# Mutating an antibody Fv against a Bdellovibrionales cupredoxin domain

The target is a cupredoxin domain-containing protein from a Bdellovibrionales bacterium.

Target sequence: MKTLALFLSMIGLSSFAHAGQTHNVEVTQKGFEPSRIEVKAGEEVTLNITRKVKVTCAKKVTVPSEKIEKDLPLNKVVSVTFTPSKKGEIKFGCAMKQMLGGVIVVN

Starting Fv, numbered sequentially along each chain: VH: QVQLLESGAVLARPGTSVKISCKASGFTFTSYSFHWVKQRPGQGLEWIGGNYLVIGKTMYDPKFQGRVTITADTSTSTVFMELSSLRSEDTAVYYCARLNGILQYYWGQGTLVTVSS VL: DIQMTQSPSSLSASVGDRVTITCKASQDIDDKLSWYQQKPEKAPKSLIYYADNLADGVPSRFSGSGSGTDYTLTISSLQPEDFATYYCLQDLKESSTFGGGTKVEIK

Computed backbone of the complex, before any changes:
């Protein structure tokens, strides 16, 4: 009884704690999905990005403020990792003037 | 190592055409857009147009539309600009530039085109 | 068509002075503005990208600020090698527009 309650508490705490924030993102014909991602300042963020469409400007993903540019091969997961230090918004998007993109909201 | 190598200086007569080139190396050619910029002696920079290879689109400033053709050859990683019906005011340095995904341009060395009778 | 108004067109300043150059866009350009330095008979050199990001190898005395329609390049302590012409460039969409330029002369 008490051991089961402790296990449920640990599961509950894991559900509330986002240590090492990881977000899955897909590039579709609509763009990046999701295009709005909420994170906490001071914690490492990993975006796991998979391009699902052949024809798109998003054959690369960019995060200009982090000086990140990475290729997005079709149907391959690519990880983008950084630690935001300030609250606010971090823009991400494709290499073509971020015509497809999104925002990382840092709380 | 990113490199944009433009073709050599051109001396041309009014009413003729010129085609200049920009050979790219050190990056995936089709991942970026390429732009041409005009600068007359002692004057500012003017954007002529850009080629967006990934989406198959070419754009021109209205001032140059009808006289300029921007093309690319992906097999040689080369961008071209052809300017027709040359006038004396077309005497300028023409820069090619690659725009990367963070809105930063990398510039070629420039090509001097001189139009004189 | 997006118009860019850059001011002043020229200025003279002494070594150590703080220099401020402004660009105003005819519409909101979503921070898609860059700053370039050009010395005589040379290709332009990137200083600031995406409104306020310092390009690699550029001294920290250079900074960019602004948003929406109003953008500023600041040189906190002018050095002799900063004698040059400075340009802003907007890249909101497929078309791009340079500001008219600012010639900075060292007294």
């Amino acid at each position: 009884m008490k051991t089961l309650a402790l296990f449920l508490s640990m599961i509950g705490l894991s559900s509330f704690a986002h240590a090492g924030q990881t977000h899955n993102v897909e590039v579709t014909q609509k763009g990046f999905e999701p295009s709005r991602i909420e994170v906490k300042a001071g914690e490492e963020v990993t975006l796991n990005i998979t391009r699902k469409v052949k024809v798109t400007c998003a054959k690369k993903v960019t995060v200009p403020s982090e000086k990140i540019e990475k290729d997005l091969p079709l149907n391959k997961v690519v990880s983008v990792t950084f630690t935001p230090s300030k609250k606010g918004e971090i823009k991400f998007g494709c290499a073509m003037k971020q015509m497809l993109g999104g925002v990382i909201v840092v709380n | 190592q990113v490199q944009l190598l433009e073709s050599g200086a051109v001396l041309a007569r009014p009413g003729t055409s010129v085609k200049i080139s920009c050979k790219a190396s050190g990056f995936t050619f089709t991942s970026y857009s390429f732009h041409w910029v005009k600068q007359r002696p002692g004057q500012g920079l003017e954007w002529i147009g850009g080629n967006y290879l990934v989406i198959g689109k070419t754009m021109y400033d209205p001032k140059f539309q009808g006289r300029v053709t921007i093309t690319a050859d992906t097999s040689t990683s080369t961008v071209f600009m052809e300017l027709s019906s040359l006038r004396s005011e077309d005497t300028a340095v023409y820069y090619c530039a690659r725009l990367n995904g963070i809105l930063q341009y990398y510039w070629g060395q420039g090509t001097l085109v001189t139009v004189s009778s | 068509d997006i118009q860019m108004t850059q001011s002043p067109s020229s200025l003279s300043a002494s070594v150590g002075d703080r220099v401020t150059i402004t660009c105003k866009a005819s519409q909101d350009i979503d921070d898609k503005l860059s700053w370039y330095q050009q010395k005589p008979e040379k290709a332009p050199k990137s200083l600031i990208y995406y409104a306020d990001n310092l390009a690699d190898g550029v001294p920290s005395r250079f900074s960019g600020s602004g948003s929406g329609t109003d953008y500023t390049l600041t040189i906190s302590s002018l050095q002799p090698e900063d004698f040059a012409t400075y340009y802003c460039l907007q890249d909101l969409k497929e078309s791009s527009t340079f500001g008219g330029g600012t010639k900075v002369e060292i007294k």

Every structure and binding effect here comes from computational prediction rather than measurement.

## Candidate 1: heavy-chain G101K

The binder with G101K is predicted to badly underperform the starting design, which is the current lead. Heavy-chain G101, in CDR-H3, hydrogen bonds through its backbone to target strand residues T62 and E69. With lysine, no reliable binding mode emerges. A backbone lying this close to the target may leave no room for a long side chain.

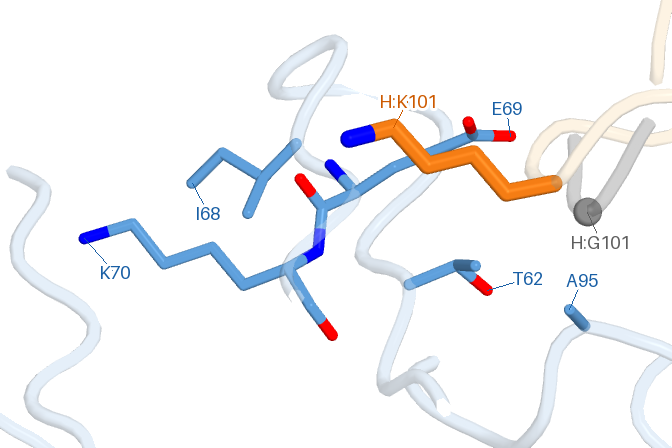
Heavy-chain G101K is overlaid on the earlier pose near target T62, E69 and A95, with the old side chain gray, the new one orange and target residues blue. These views use one predicted model apiece and draw its polar contacts as dashes; only those that persist from model to model count as bonds in the text.

## Candidate 2: heavy-chain L99S

With L99S in place, predicted binding is weaker than for the current lead. Heavy-chain L99, also in CDR-H3, rests against target K97, while the serine variant cannot be placed with confidence. Lysine has a long hydrocarbon stem, and serine is probably too short and polar to cover it.

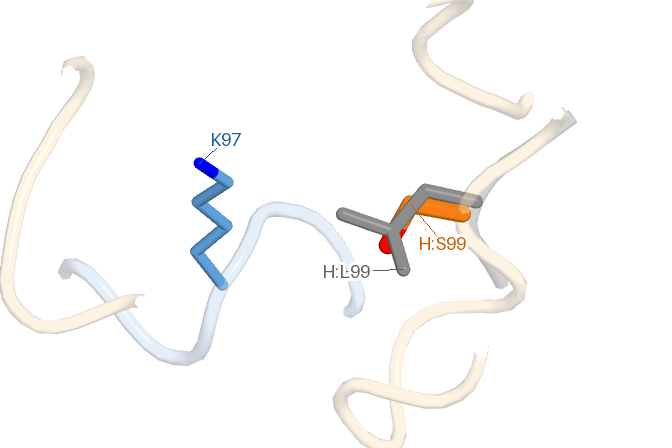
Heavy-chain L99S is shown with target K97.

## Candidate 3: heavy-chain G101Q

For G101Q, computed binding deteriorates sharply. Glycine's backbone bonds to target T62 and E69 again give way to an uncertain complex. Glutamine is neutral, so lysine's positive charge is unlikely to be the whole problem at this position.

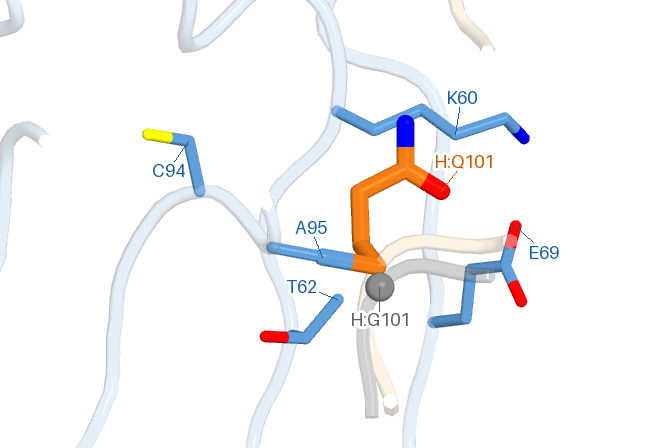
Heavy-chain G101Q is shown with target K60, T62, E69 and A95.

## Candidate 4: heavy-chain L103Y

The L103Y variant is predicted to outperform the current lead, and it takes over. At this CDR-H3 position, leucine touches only target K97, whereas tyrosine also reaches P64. Aromatic rings sit well against both proline rings and lysine stems, which plausibly explains the gain.

The surrounding interface shifts too. Heavy-chain I55 now meets target M99, and light-chain Y50 and N53 meet target S65 and K67, respectively. In exchange, light-chain D30 loses its backbone hydrogen bond to target K91, light-chain D31 its salt bridge to K91, and light-chain K32 its hydrogen bond to the target K97 backbone.

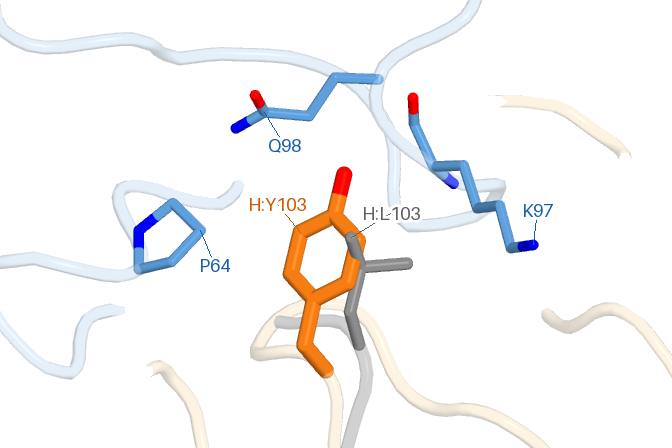
Heavy-chain L103Y is shown with target P64, K97 and Q98.

## Candidate 5: heavy-chain Y103R

Once Y103R is made, the modelled interaction is severely undermined. Tyrosine spans target P64 and K97, but arginine yields no dependable pose. It likely suffers from both removing the ring and bringing positive charge beside a lysine.

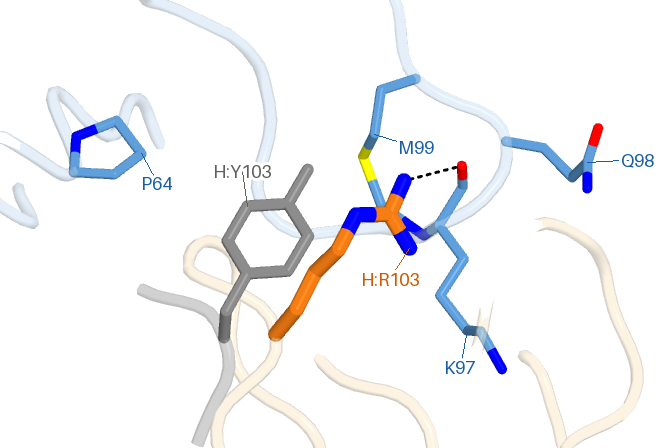
Heavy-chain Y103R is shown with target P64, K97, Q98 and M99.

## Candidate 6: light-chain Y50M

The binder with Y50M is expected to underperform the current lead. Light-chain Y50, in CDR-L2, lies against target P64 and S65 in a short helix. Methionine keeps only P64, suggesting that a flexible chain covers this patch less well than a flat ring. Heavy-chain Y32 picks up packing and a hydrogen bond with target E69, evidently not enough to compensate.

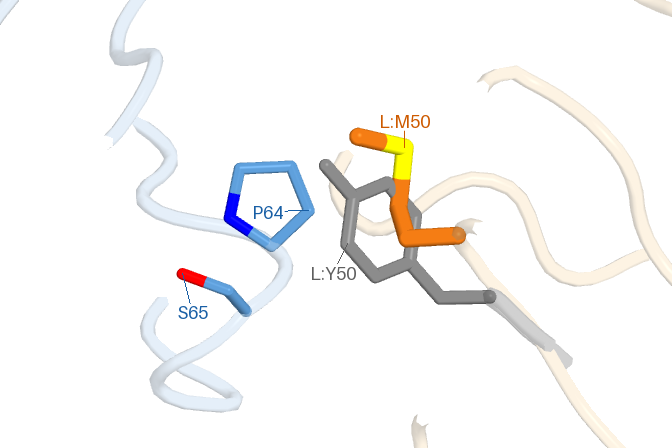
Light-chain Y50M is shown with target P64 and S65.

## Candidate 7: heavy-chain Y103N

With Y103N in place, predicted binding is much weaker than for the current lead. Tyrosine's contacts with target P64 and K97 give way to a complex with no clear arrangement. Since small, neutral asparagine fares poorly just as arginine does, the position seems to need a sizeable nonpolar surface.

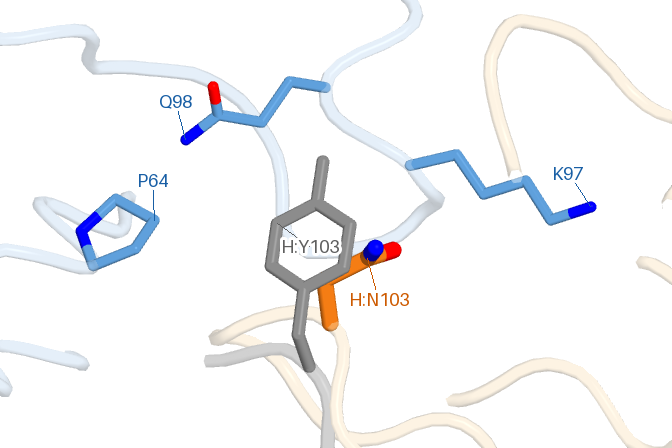
Heavy-chain Y103N is shown with target P64, K97 and Q98.

## Candidate 8: light-chain E94D

For E94D, computed binding falls below that of the current lead. Light-chain E94, in CDR-L3, makes a backbone hydrogen bond to target K97 and leans on target M99. Aspartate only grazes the two. The charge is unchanged, so the missing methylene probably costs reach or alters how the loop sits.

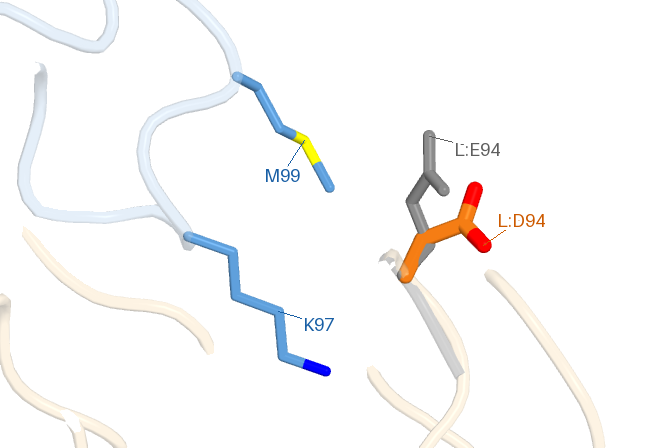
Light-chain E94D is shown with target K97 and M99.

## Candidate 9: heavy-chain L99Y

The L99Y variant is predicted to fall far short of the current lead. Tyrosine still contacts target K97, as leucine does, but its neighbours rearrange. Heavy-chain G101 loses its backbone bond to target E69, heavy-chain Y103 leaves target K97, and light-chain N53 leaves target K67.

New contacts do form: heavy-chain Y32 hydrogen bonds to target K60, while heavy-chain V54 and I102 touch target K59 and T62, respectively. My reading is that the bulkier ring pushes CDR-H3 out of a more useful arrangement.

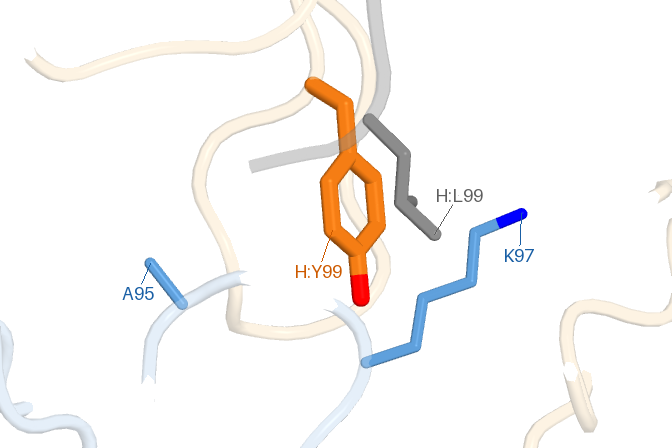
Heavy-chain L99Y is shown with target A95 and K97.

## Candidate 10: heavy-chain Y52S

Once Y52S is made, the predicted interaction is greatly weakened. Heavy-chain Y52, in CDR-H2, lies across target loop residues M96, K97 and M99 and hydrogen bonds to K97. With serine, the pose becomes uncertain. A hydroxyl alone apparently cannot replace the ring's reach and nonpolar surface.

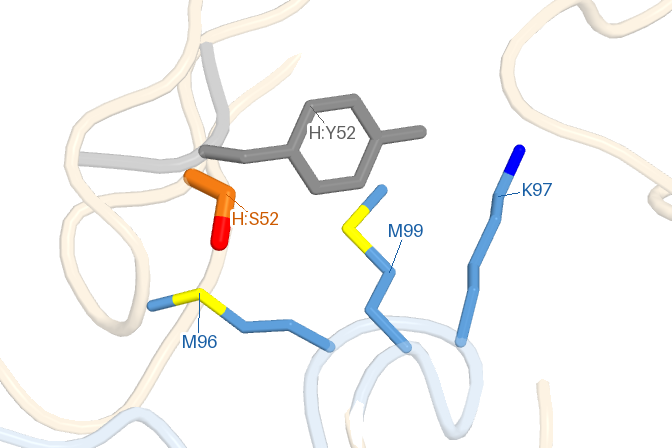
Heavy-chain Y52S is overlaid on the earlier pose beside target M96, K97 and M99.

## Candidate 11: heavy-chain I102L

The binder with I102L is predicted to outbind the current lead and replaces it, keeping heavy-chain L103Y. Isoleucine at this CDR-H3 position contacts only target P64, while leucine extends to K67 and E69 as well. Heavy-chain Y32 also gains contact with target E69. The two side chains are isomers, so shape is the likely cause: leucine branches farther from the backbone and may better reach the stems of these charged residues.

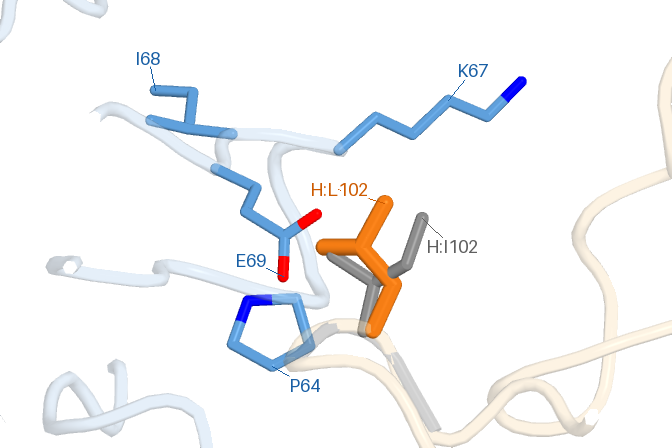
Heavy-chain I102L is shown with target P64, K67, I68 and E69.

## Candidate 12: heavy-chain L99Q

With L99Q in place, modelled binding is weaker than for the current lead. Glutamine hardly reaches target K97, where leucine sits snugly, and heavy-chain Y32 loses contact with target E69 and A95. A polar amide seems a poor substitute for leucine's branched hydrocarbon tip.

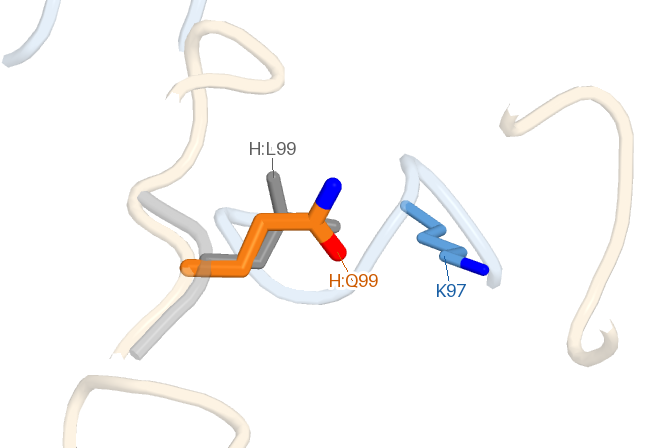
Heavy-chain L99Q is shown with target K97.

## Candidate 13: heavy-chain G101K

For G101K, now on the lead carrying heavy-chain I102L/L103Y, predicted binding again drops steeply. Glycine still bonds through its backbone to target T62 and E69, and lysine still gives no trustworthy placement. The changes next door do not appear to make room for it.

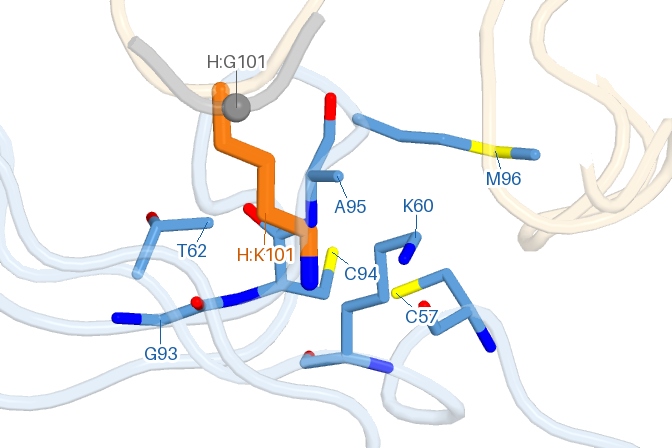
Heavy-chain G101K is overlaid on the earlier pose near target C57, K60, T62 and A95.

## Candidate 14: heavy-chain L99I

The L99I variant's computed binding trails the current lead's. Isoleucine only brushes target K97, giving up leucine's close contact, and heavy-chain I55 loses target C57. Hydrophobicity alone is therefore unlikely to be enough. Taken with serine, tyrosine and glutamine, this suggests the site selects for leucine's size and shape.

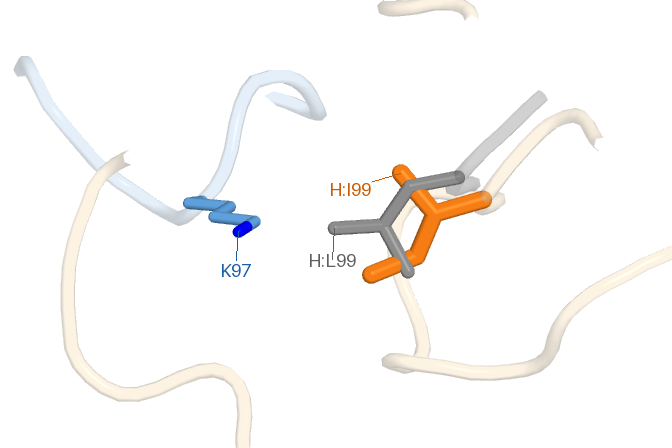
Heavy-chain L99I is shown with target K97.

## Candidate 15: heavy-chain G101E

Once G101E is made, the predicted interaction is heavily undermined. Where glycine bonds to target T62 and E69, glutamate leaves the binding mode unresolved. Repulsion from E69 could contribute, but positive, neutral and negative replacements all fare badly. Crowding, or loss of a backbone conformation that glycine allows, fits the whole set better.

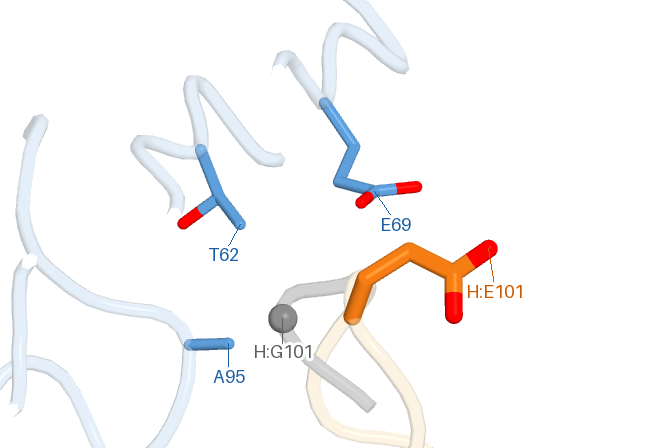
Heavy-chain G101E is shown with target T62, E69 and A95.

## The final design and what the predictions favor

The best design overall is candidate 11, carrying heavy-chain I102L/L103Y. Its predicted binding is far better than the starting design's, though the modelled interface is only moderately confident.

Final sequence: VH: QVQLLESGAVLARPGTSVKISCKASGFTFTSYSFHWVKQRPGQGLEWIGGNYLVIGKTMYDPKFQGRVTITADTSTSTVFMELSSLRSEDTAVYYCARLNGLYQYYWGQGTLVTVSS VL: DIQMTQSPSSLSASVGDRVTITCKASQDIDDKLSWYQQKPEKAPKSLIYYADNLADGVPSRFSGSGSGTDYTLTISSLQPEDFATYYCLQDLKESSTFGGGTKVEIK

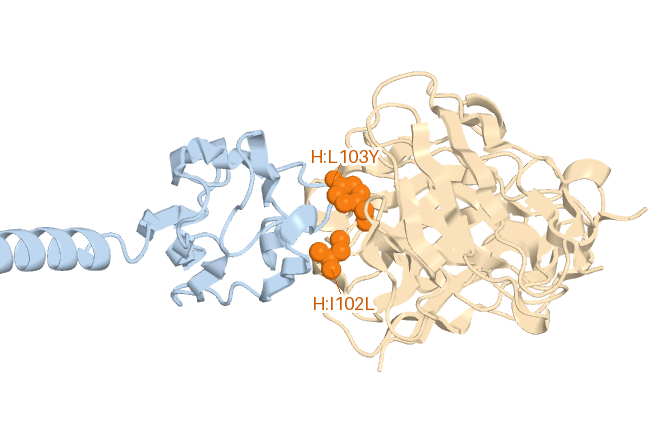
The final complex has the target in pale blue, the binder in pale orange and the side chains that differ from the start as orange spheres.

The predictions favor enclosing target K97 and its flanking methionines. That calls for leucine at heavy-chain 99 and tyrosines at heavy-chain 52 and 103, the latter also hydrogen bonding to the K97 backbone in the final model. Light-chain E94 is preferred over the shorter aspartate. Light-chain D91 supplies a salt bridge to K97, and light-chain K93 and S96 add hydrogen bonds, though these positions are untested.

Around target P64, the predictions favor broad nonpolar coverage from heavy-chain L102 and Y103 and light-chain Y50. At target T62 and E69, they favor the close backbone approach of heavy-chain G101.

Avoid long side chains at heavy-chain 101, small polar ones at heavy-chain 52, 99 and 103, arginine at heavy-chain 103 and extra bulk at heavy-chain 99. Shape matters even in conservative swaps, with leucine favored over isoleucine at both heavy-chain 99 and 102.